# Fitting a minibinder to a cAMP phosphodiesterase

An asparagine stands out at this site, a polar side chain among the isoleucines, leucine and methionine of one helix. It belongs to our target, a cAMP phosphodiesterase from Synechococcales, of which the sequence below may be a single domain.

Target sequence: MRQHGAAPLSQSVPTSRLSLQKAIRTGLLLAALPLNISTAFAQGAGGATSPATAVEIERMVSIASINMCILSKSKVPFMTAMQANMVPMVSYIKEVNGSKISGVKDGQALTSEEVANGLAMQLLPVVGVRCGKDLPQDYKKEVTKAEKLLKGQ

Starting three-helix binder: MKKSEKEMIEMLKELKEQIDEDKNDDDVDDDDLRELGEEMFRFLFAAAKSGNNELLQKLVALF

Computed backbone of the complex, before any changes:
């Protein structure tokens, strides 16, 4: 009988090895998608950029809110789930829209922090409505905080 | 992308199952979970961009 089980488990197999297997599996799922998706994320500076419209922002926020609901059901910590959605949204707005949002700062380029803060204020109320009453406490705390800030404005 | 609605739902469920497994795995840290969450965002974004907005609404009802 091989001693395979004893060596990997007794060494607390490095996270990178386990992550590699899961990255390969996840990569196979994404490889079934059209090449256009990867090109869209990579092509942000391929031509003239234009400010993100309110519709584009609402679409991304809607997608992120669905993902937040899914991750919350898996008990992923709020900050981890928030970063998982914020990083790709901010990157997309930077690469595709030149960090510009219509109607914000007269269309001037925003910092990544300004973009992230604005997205969070739009995203968190939607998470509160969409994901329902069973949100974990760390999610509810942040949703409530965002809702209070919006009311005080 | 033209995939059957069933195939896209199954792919999403498999990705969620991987997240669930990793959440309970002591060898997986928050950076690994974040990376999987980013993959989930990219998958959902791609599904919405392919014109499957009705599918996206059905996915909300599943979770």
């Amino acid at each position: 009988m091989r001693q395979h089980g004893a060596a990997p488990l007794s060494q607390s197999v490095p996270t990178s090895r386990l992550s590699l297997q899961k990255a390969i599996r996840t990569g196979l799922l994404l490889a079934a998608l059209p090449l256009n998706i990867s090109t869209a994320f990579a092509q942000g500076a391929g031509g003239a950029t234009s400010p993100a419209t309110a519709v584009e922002i609402e679409r991304m926020v809607s997608i992120a809110s669905i993902n937040m609901c899914i991750l919350s059901k898996s008990k992923v910590p709020f900050m981890t789930a928030m970063q998982a959605n914020m990083v790709p949204m901010v990157s997309y707005i930077k690469e595709v829209n030149g960090s510009k949002i219509s109607g914000v700062k007269d269309g001037q380029a925003l910092t990544s922090e300004e973009v992230a803060n604005g997205l969070a204020m739009q995203l968190l109320p939607v998470v509160g409505v969409r994901c329902g009453k069973d949100l974990p406490q760390d999610y509810k705390k942040e949703v409530t905080k965002a809702e209070k800030l919006l009311k005080g404005q | 992308m033209k995939k059957s609605e069933k195939e896209m739902i199954e792919m999403l469920k498999e990705l969620k199952e991987q997240i669930d497994e990793d959440k309970n795995d002591d060898d997986v840290d928050d950076d690994d979970l974040r990376e999987l969450g980013e993959e989930m965002f990219r998958f959902l974004f791609a599904a919405a961009k392919s014109g499957n907005n009705e599918l996206l609404q059905k996915l909300v009802a599943l979770f």

Every structure and binding effect described here is computed, with nothing measured. Each trial is compared with the parent sequence, meaning the best design so far, and edits always refer to the binder.

## The central helix and its neighbors

Trial 1 makes V28L/L44I. Binder Val28, in a loop, grazes target Lys22, while Leu44, on helix 2, rests against target Asn67. The pair is predicted to hurt binding and is dropped. Leu28 remains peripheral and Ile44 adds target Ile63, but contacts with target Met60, Leu71 and Val76 disappear elsewhere, suggesting disturbed packing.

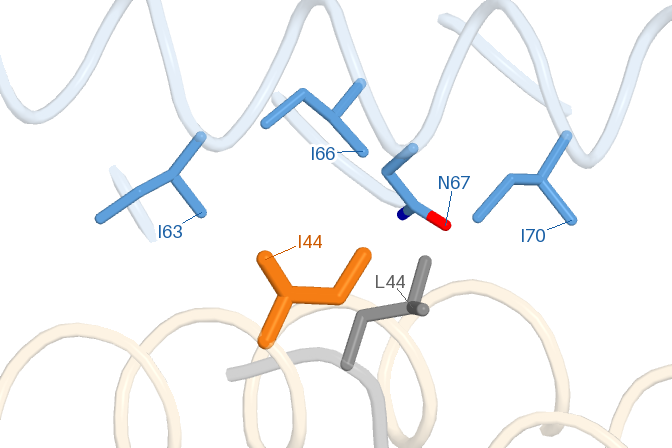
L44I, old side chain in gray and new in orange, with target Ile63, Ile66, Asn67 and Ile70 in blue. Only one of the repeated predictions is pictured each time, with dashes for its possible hydrogen bonds; a bond that most other predictions lack is treated as absent in the text.

Trial 2 makes K23V/F63K. Binder Lys23, on helix 1, meets target Lys75 and Val76; the terminal Phe63 touches target Ile70 and forms a backbone hydrogen bond with Lys73. Taken together, the edits appear binding-neutral in the model and are not kept. The binder shifts, with Val23 against target Val76 and Lys63 against Lys73. New packing by binder Leu33 may offset the losses.

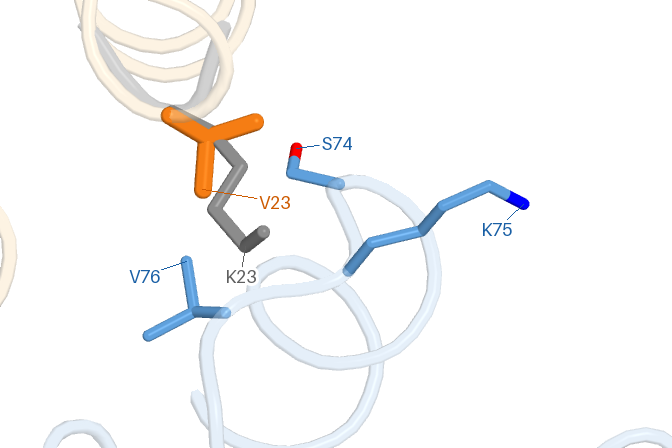
K23V near target Ser74, Lys75 and Val76, with the old binder overlaid on the new pose.

Trial 3, V28M/E39Q, changes the loop valine near target Lys22 and a helix 2 glutamate lying against target Leu30. The predicted consequence is weakened binding, so the parent sequence stays. Met28 only brushes the target and Gln39 retains Leu30, leaving no clear explanation.

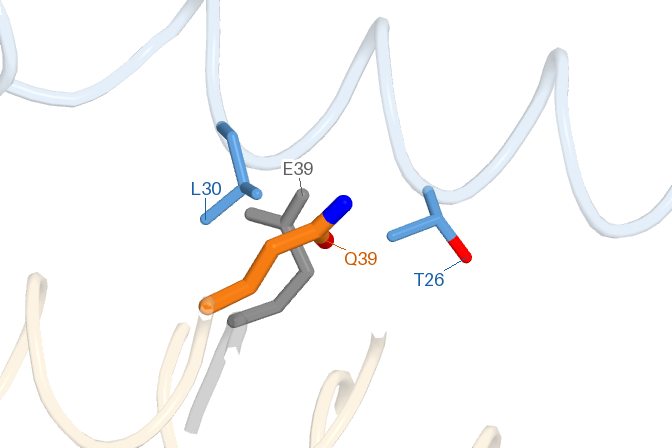
E39Q beside target Thr26 and Leu30.

Trial 4 makes D22N/L44M. Binder Asp22, on helix 1, forms a salt bridge with target Lys22, and Leu44 meets target Asn67. Once the edits are introduced, the modelled interaction weakens, and both are discarded. Asn22 has no lasting contact, Met44 adds target Ile70, and the binder moves. Either the lost charge or the more flexible methionine could be responsible.

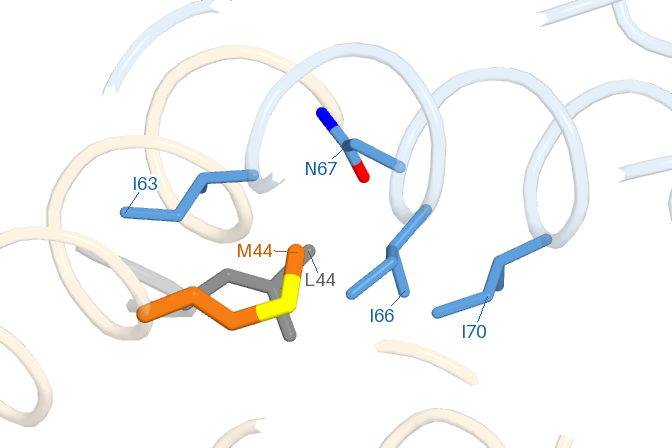
L44M among target Ile63, Ile66, Asn67 and Ile70.

## The target's N-terminal stretch

Trial 5 makes E21W/D27L. Binder Glu21, on helix 1, skims target Arg25, while loop residue Asp27 has no steady partner. If these edits are introduced, binding is expected to weaken, so neither stays. Leu27 reaches target Leu18, but Trp21 finds no stable contact, perhaps leaving its large ring exposed for no return.

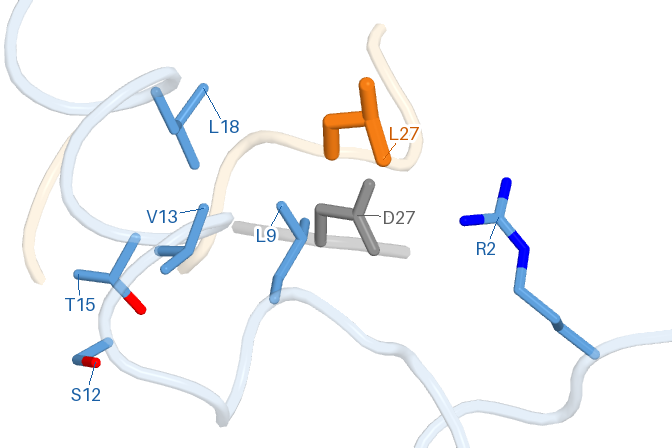
D27L with target Val13, Thr15 and Leu18.

Trial 6 brings us to Q18S/D27Y, replacing that same free aspartate and a helix 1 glutamine that touches target Lys22 and hydrogen-bonds to Thr26. The pair hurts predicted binding and is dropped. Ser18 merely grazes target Arg25, and Tyr27 stays unengaged. Serine is probably too short to stand in for glutamine.

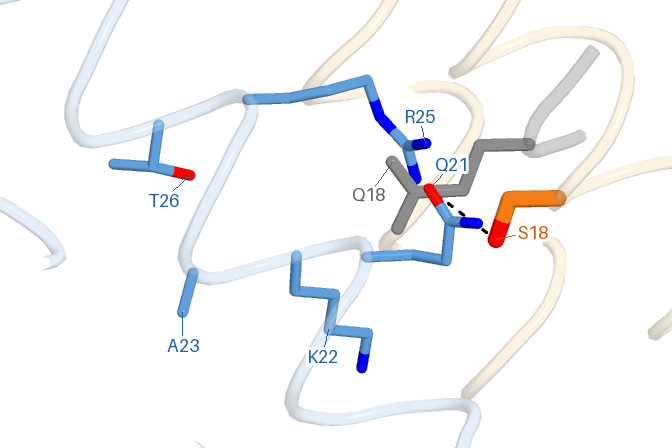
Q18S near target Lys22, Arg25 and Thr26.

## The flanks of the hydrophobic face

Trial 7 makes I19K/V60D. Binder Ile19, on helix 1, contacts target Leu71; Val60, on helix 3, contacts target Ile66 and Arg130. Together, the edits appear to strongly disfavor binding in the model and are rejected. Lys19 disengages, the binder shifts, and its hydrogen bonds to target Ser74 vanish. Asp60 gains a salt bridge to Arg130, but placing charges against nonpolar surface likely costs more.

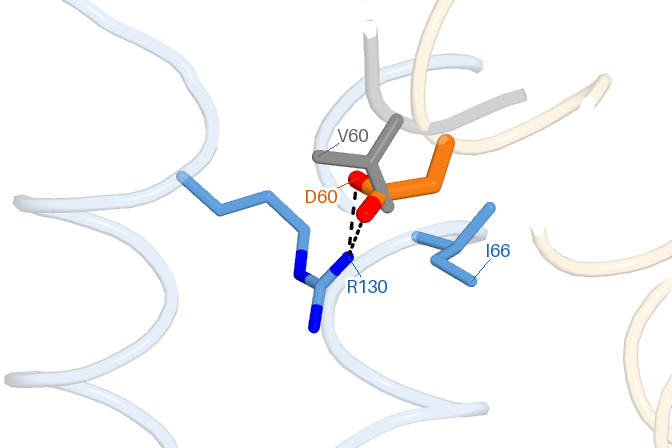
V60D beside target Ile66 and Arg130.

Trial 8, R34D/V60T, changes the same valine and binder Arg34, which lies on helix 2 against target Gln83 and Ala84. The computed consequence is greatly weakened binding, and the parent sequence stands. Asp34 pairs with target Arg25 in a shifted pose, while Thr60 keeps only Ile66. Charge reversal may pull the binder out of place, and a hydroxyl may suit Ile66 poorly.

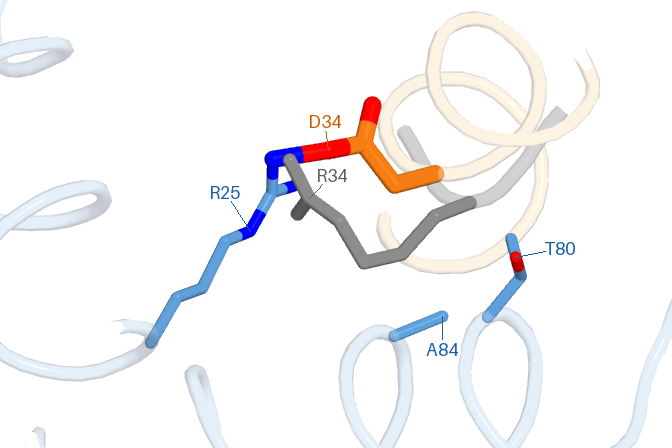
R34D with target Arg25, Thr80 and Ala84, the old binder overlaid on the new pose.

Trial 9, R34A/E38S, changes Arg34 again along with binder Glu38, one turn away and also touching target Ala84. Once both are introduced, the predicted interaction strengthens, and they join the parent sequence. Ala34 retains target Gln83 and Ala84, while Ser38 hydrogen-bonds to the Ala84 backbone and meets Pro88. Binder Asp31 gains a hydrogen bond to Gln83. Smaller side chains plausibly let the helices sit closer.

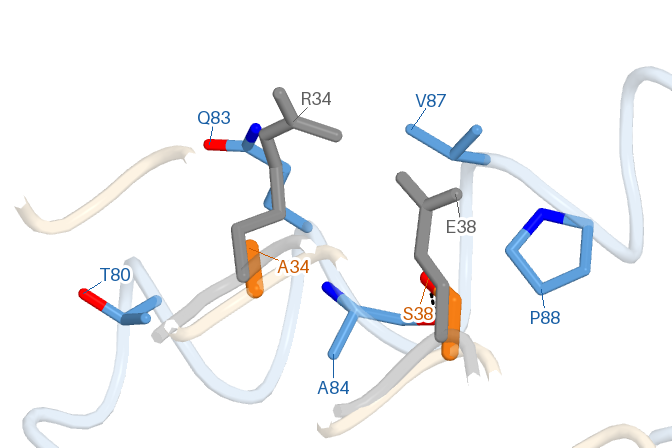
R34A/E38S facing target Gln83, Ala84 and Pro88.

Trial 10, V28G/L44M, revisits the binder's valine near target Lys22 and its leucine on target Asn67. With these edits, binding is expected to weaken sharply, so both are dropped. Gly28 loses touch; Met44 adds target Ile63 and Ile70, yet binder Lys23 leaves target Val76 and Pro77. Glycine may loosen the loop, or methionine may fit less well despite its reach.

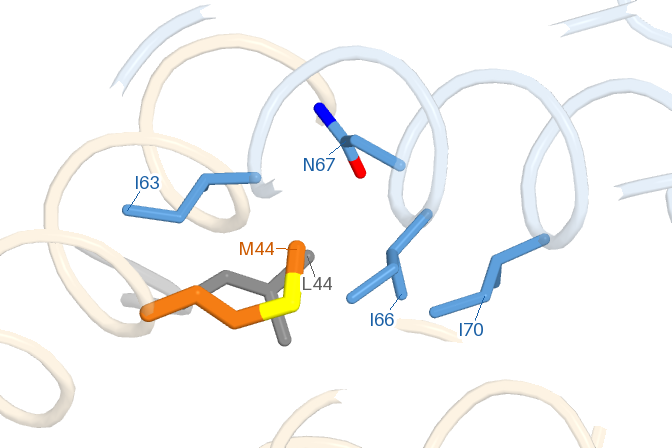
L44M against target Ile63, Asn67 and Ile70.

Trial 11 concerns L12F/V60I. Binder Leu12, on helix 1, scarcely reaches target Ile70, and Val60 rests on target Ile66. The pair helps predicted binding and is carried forward. Phe12 now settles against Ile70 and Ile60 holds Ile66, while binder Lys49 gains a hydrogen bond to target Tyr92. Larger nonpolar side chains probably fill this face better, although some packing is lost elsewhere.

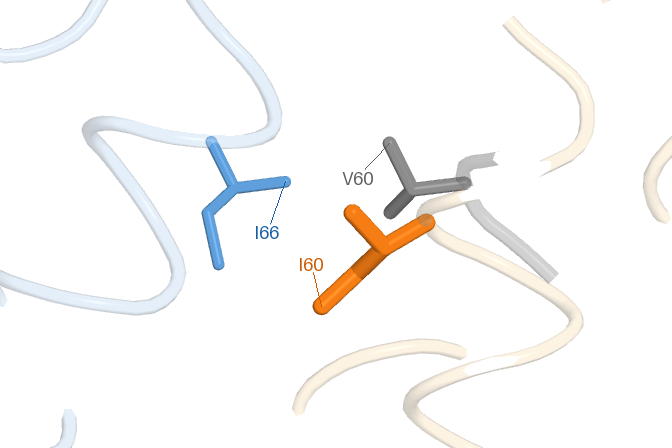
V60I at target Ile66, with the old binder overlaid on the new pose.

## The nonpolar pocket and the interface rim

Trial 12 makes F41Y/R42F on helix 2. Binder Phe41 sits among target Ile63, Ala64, Pro88 and Met89, and binder Arg42 touches the target's own Phe41. As a pair, the edits appear neutral for modelled binding and are not retained. Tyr41 keeps the same partners and Phe42 turns to target Pro88. The pocket seems to accept a similarly sized ring.

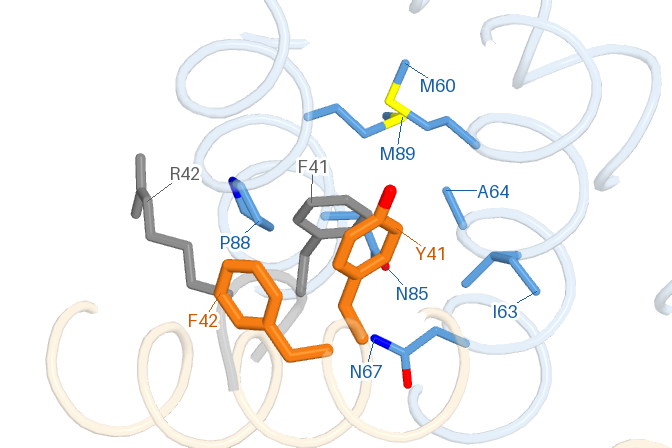
F41Y/R42F with target Ile63, Ala64, Pro88 and Met89.

Trial 13 makes M11K/K49E. Binder Met11, on helix 1, contacts target Ala32 and Leu33; Lys49, on helix 2, bonds to target Tyr92. The predicted consequence is preserved binding, leaving the parent sequence unchanged. Lys11 only skims those partners, while Glu49 forms a salt bridge with target Arg59, so loss and gain may cancel.

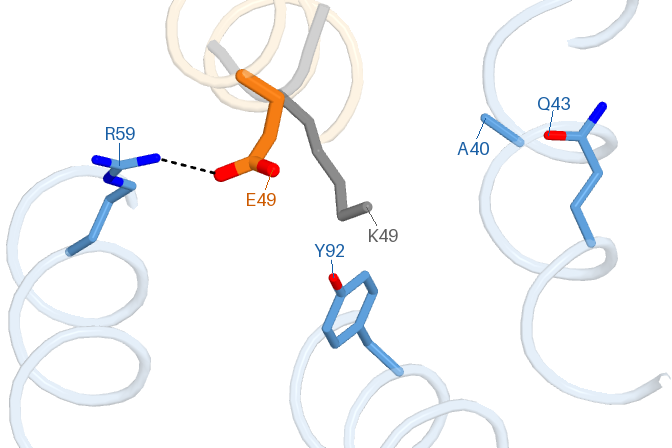
K49E near target Arg59 and Tyr92.

Trial 14, K16M/F41W, changes the pocket phenylalanine and binder Lys16, which reaches from helix 1 to touch target Ile70 and hydrogen-bond to Ser74. Once they are introduced, the computed interaction weakens greatly, and both edits are rejected. Met16 loses the hydrogen bond, and binder Phe63 loses its bond to target Lys73. Trp41 adds packing and a backbone hydrogen bond at target Met60. The lost polar anchors, tryptophan's bulk, or both may outweigh that gain.

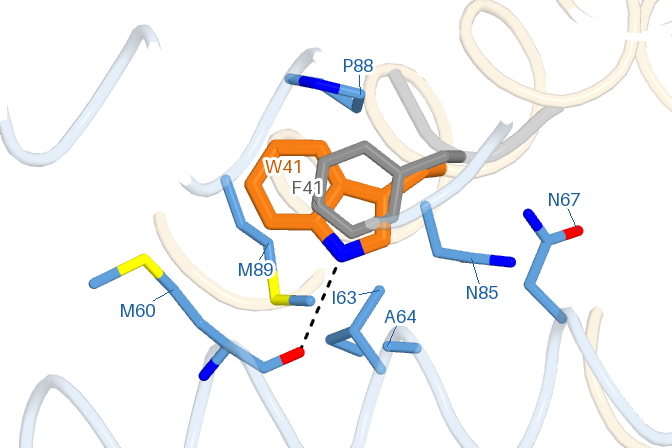
F41W among target Met60, Ile63, Ala64, Pro88 and Met89.

Trial 15 makes D25S/R42A. Binder loop residue Asp25 pairs with target Lys22, and Arg42 meets target Phe41. If these edits are introduced, predicted binding stays about the same, and neither is kept. Ser25 disengages, Ala42 grazes target Ile37, and binder Asp22 also loses its salt bridge to Lys22. These bridges apparently contribute little.

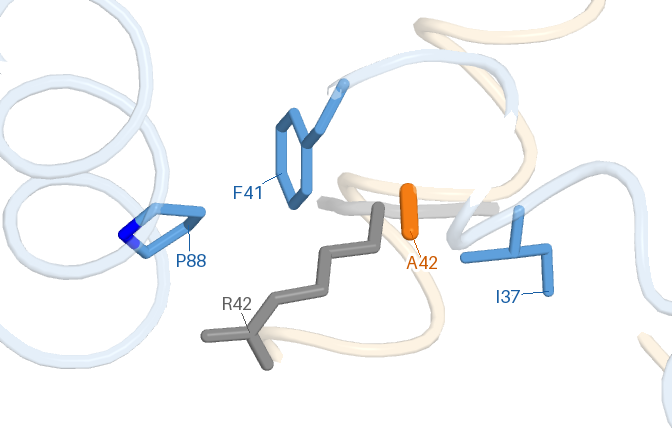
R42A with target Ile37, Phe41 and Pro88.

Trial 16 turns to K23V/K49Q. Binder Lys23 lies along target Lys75, Val76 and Pro77, hydrogen-bonding to the Lys75 backbone, while Lys49 bonds to target Tyr92. The pair is predicted to help binding and is kept. Val23 only brushes that loop, and Gln49 hydrogen-bonds to target Arg59. Since K23V earlier belonged to a neutral pair, Gln49 may be the contributor, but neither edit is tested alone.

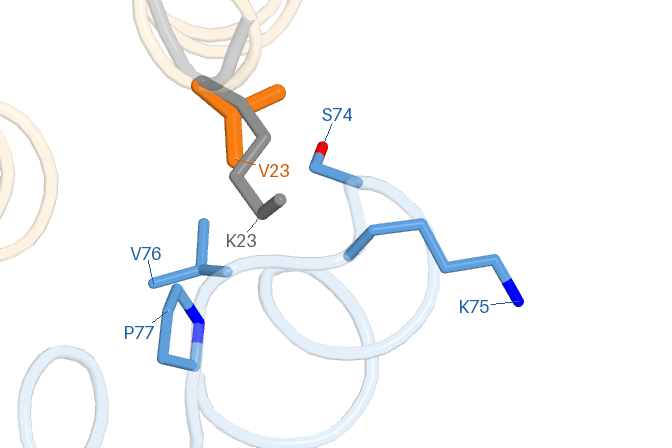
K23V near target Lys75, Val76 and Pro77, with the old binder overlaid on the new pose.

## The whole interface

The best design carries L12F/K23V/R34A/E38S/K49Q/V60I and is predicted to bind far better than the start, with a confidently modelled interface.

Final sequence: MKKSEKEMIEMFKELKEQIDEDVNDDDVDDDDLAELGSEMFRFLFAAAQSGNNELLQKLIALF

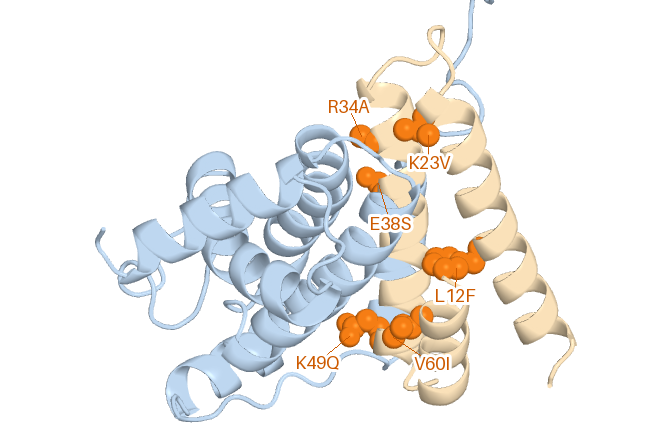
The final complex, with the target pale blue, the binder pale orange and side chains changed from the start as orange spheres.

The predictions favor nonpolar coverage around target Asn67, which hydrogen-bonds to the backbone of binder Gly37. That means a phenylalanine-sized ring at binder position 41, leucine at 44, Phe45 against target Met60, Ile63 and Tyr92, aromatics at 12 and 63 on target Ile70, and isoleucine at 60 on target Ile66. They also favor small residues at 34 and 38, opposite target Ala84, and polar anchors around the edge: binder Lys16 and Asp20 to target Ser74, Asp31 to target Gln83, and Gln49 to target Arg59.

Because the edits come in pairs, individual blame is uncertain. The largest predicted losses argue against charges at binder positions 19 and 60, aspartate at 34 with threonine at 60, glycine at 28 with methionine at 44, and methionine at 16 with tryptophan at 41, even when those edits create new contacts.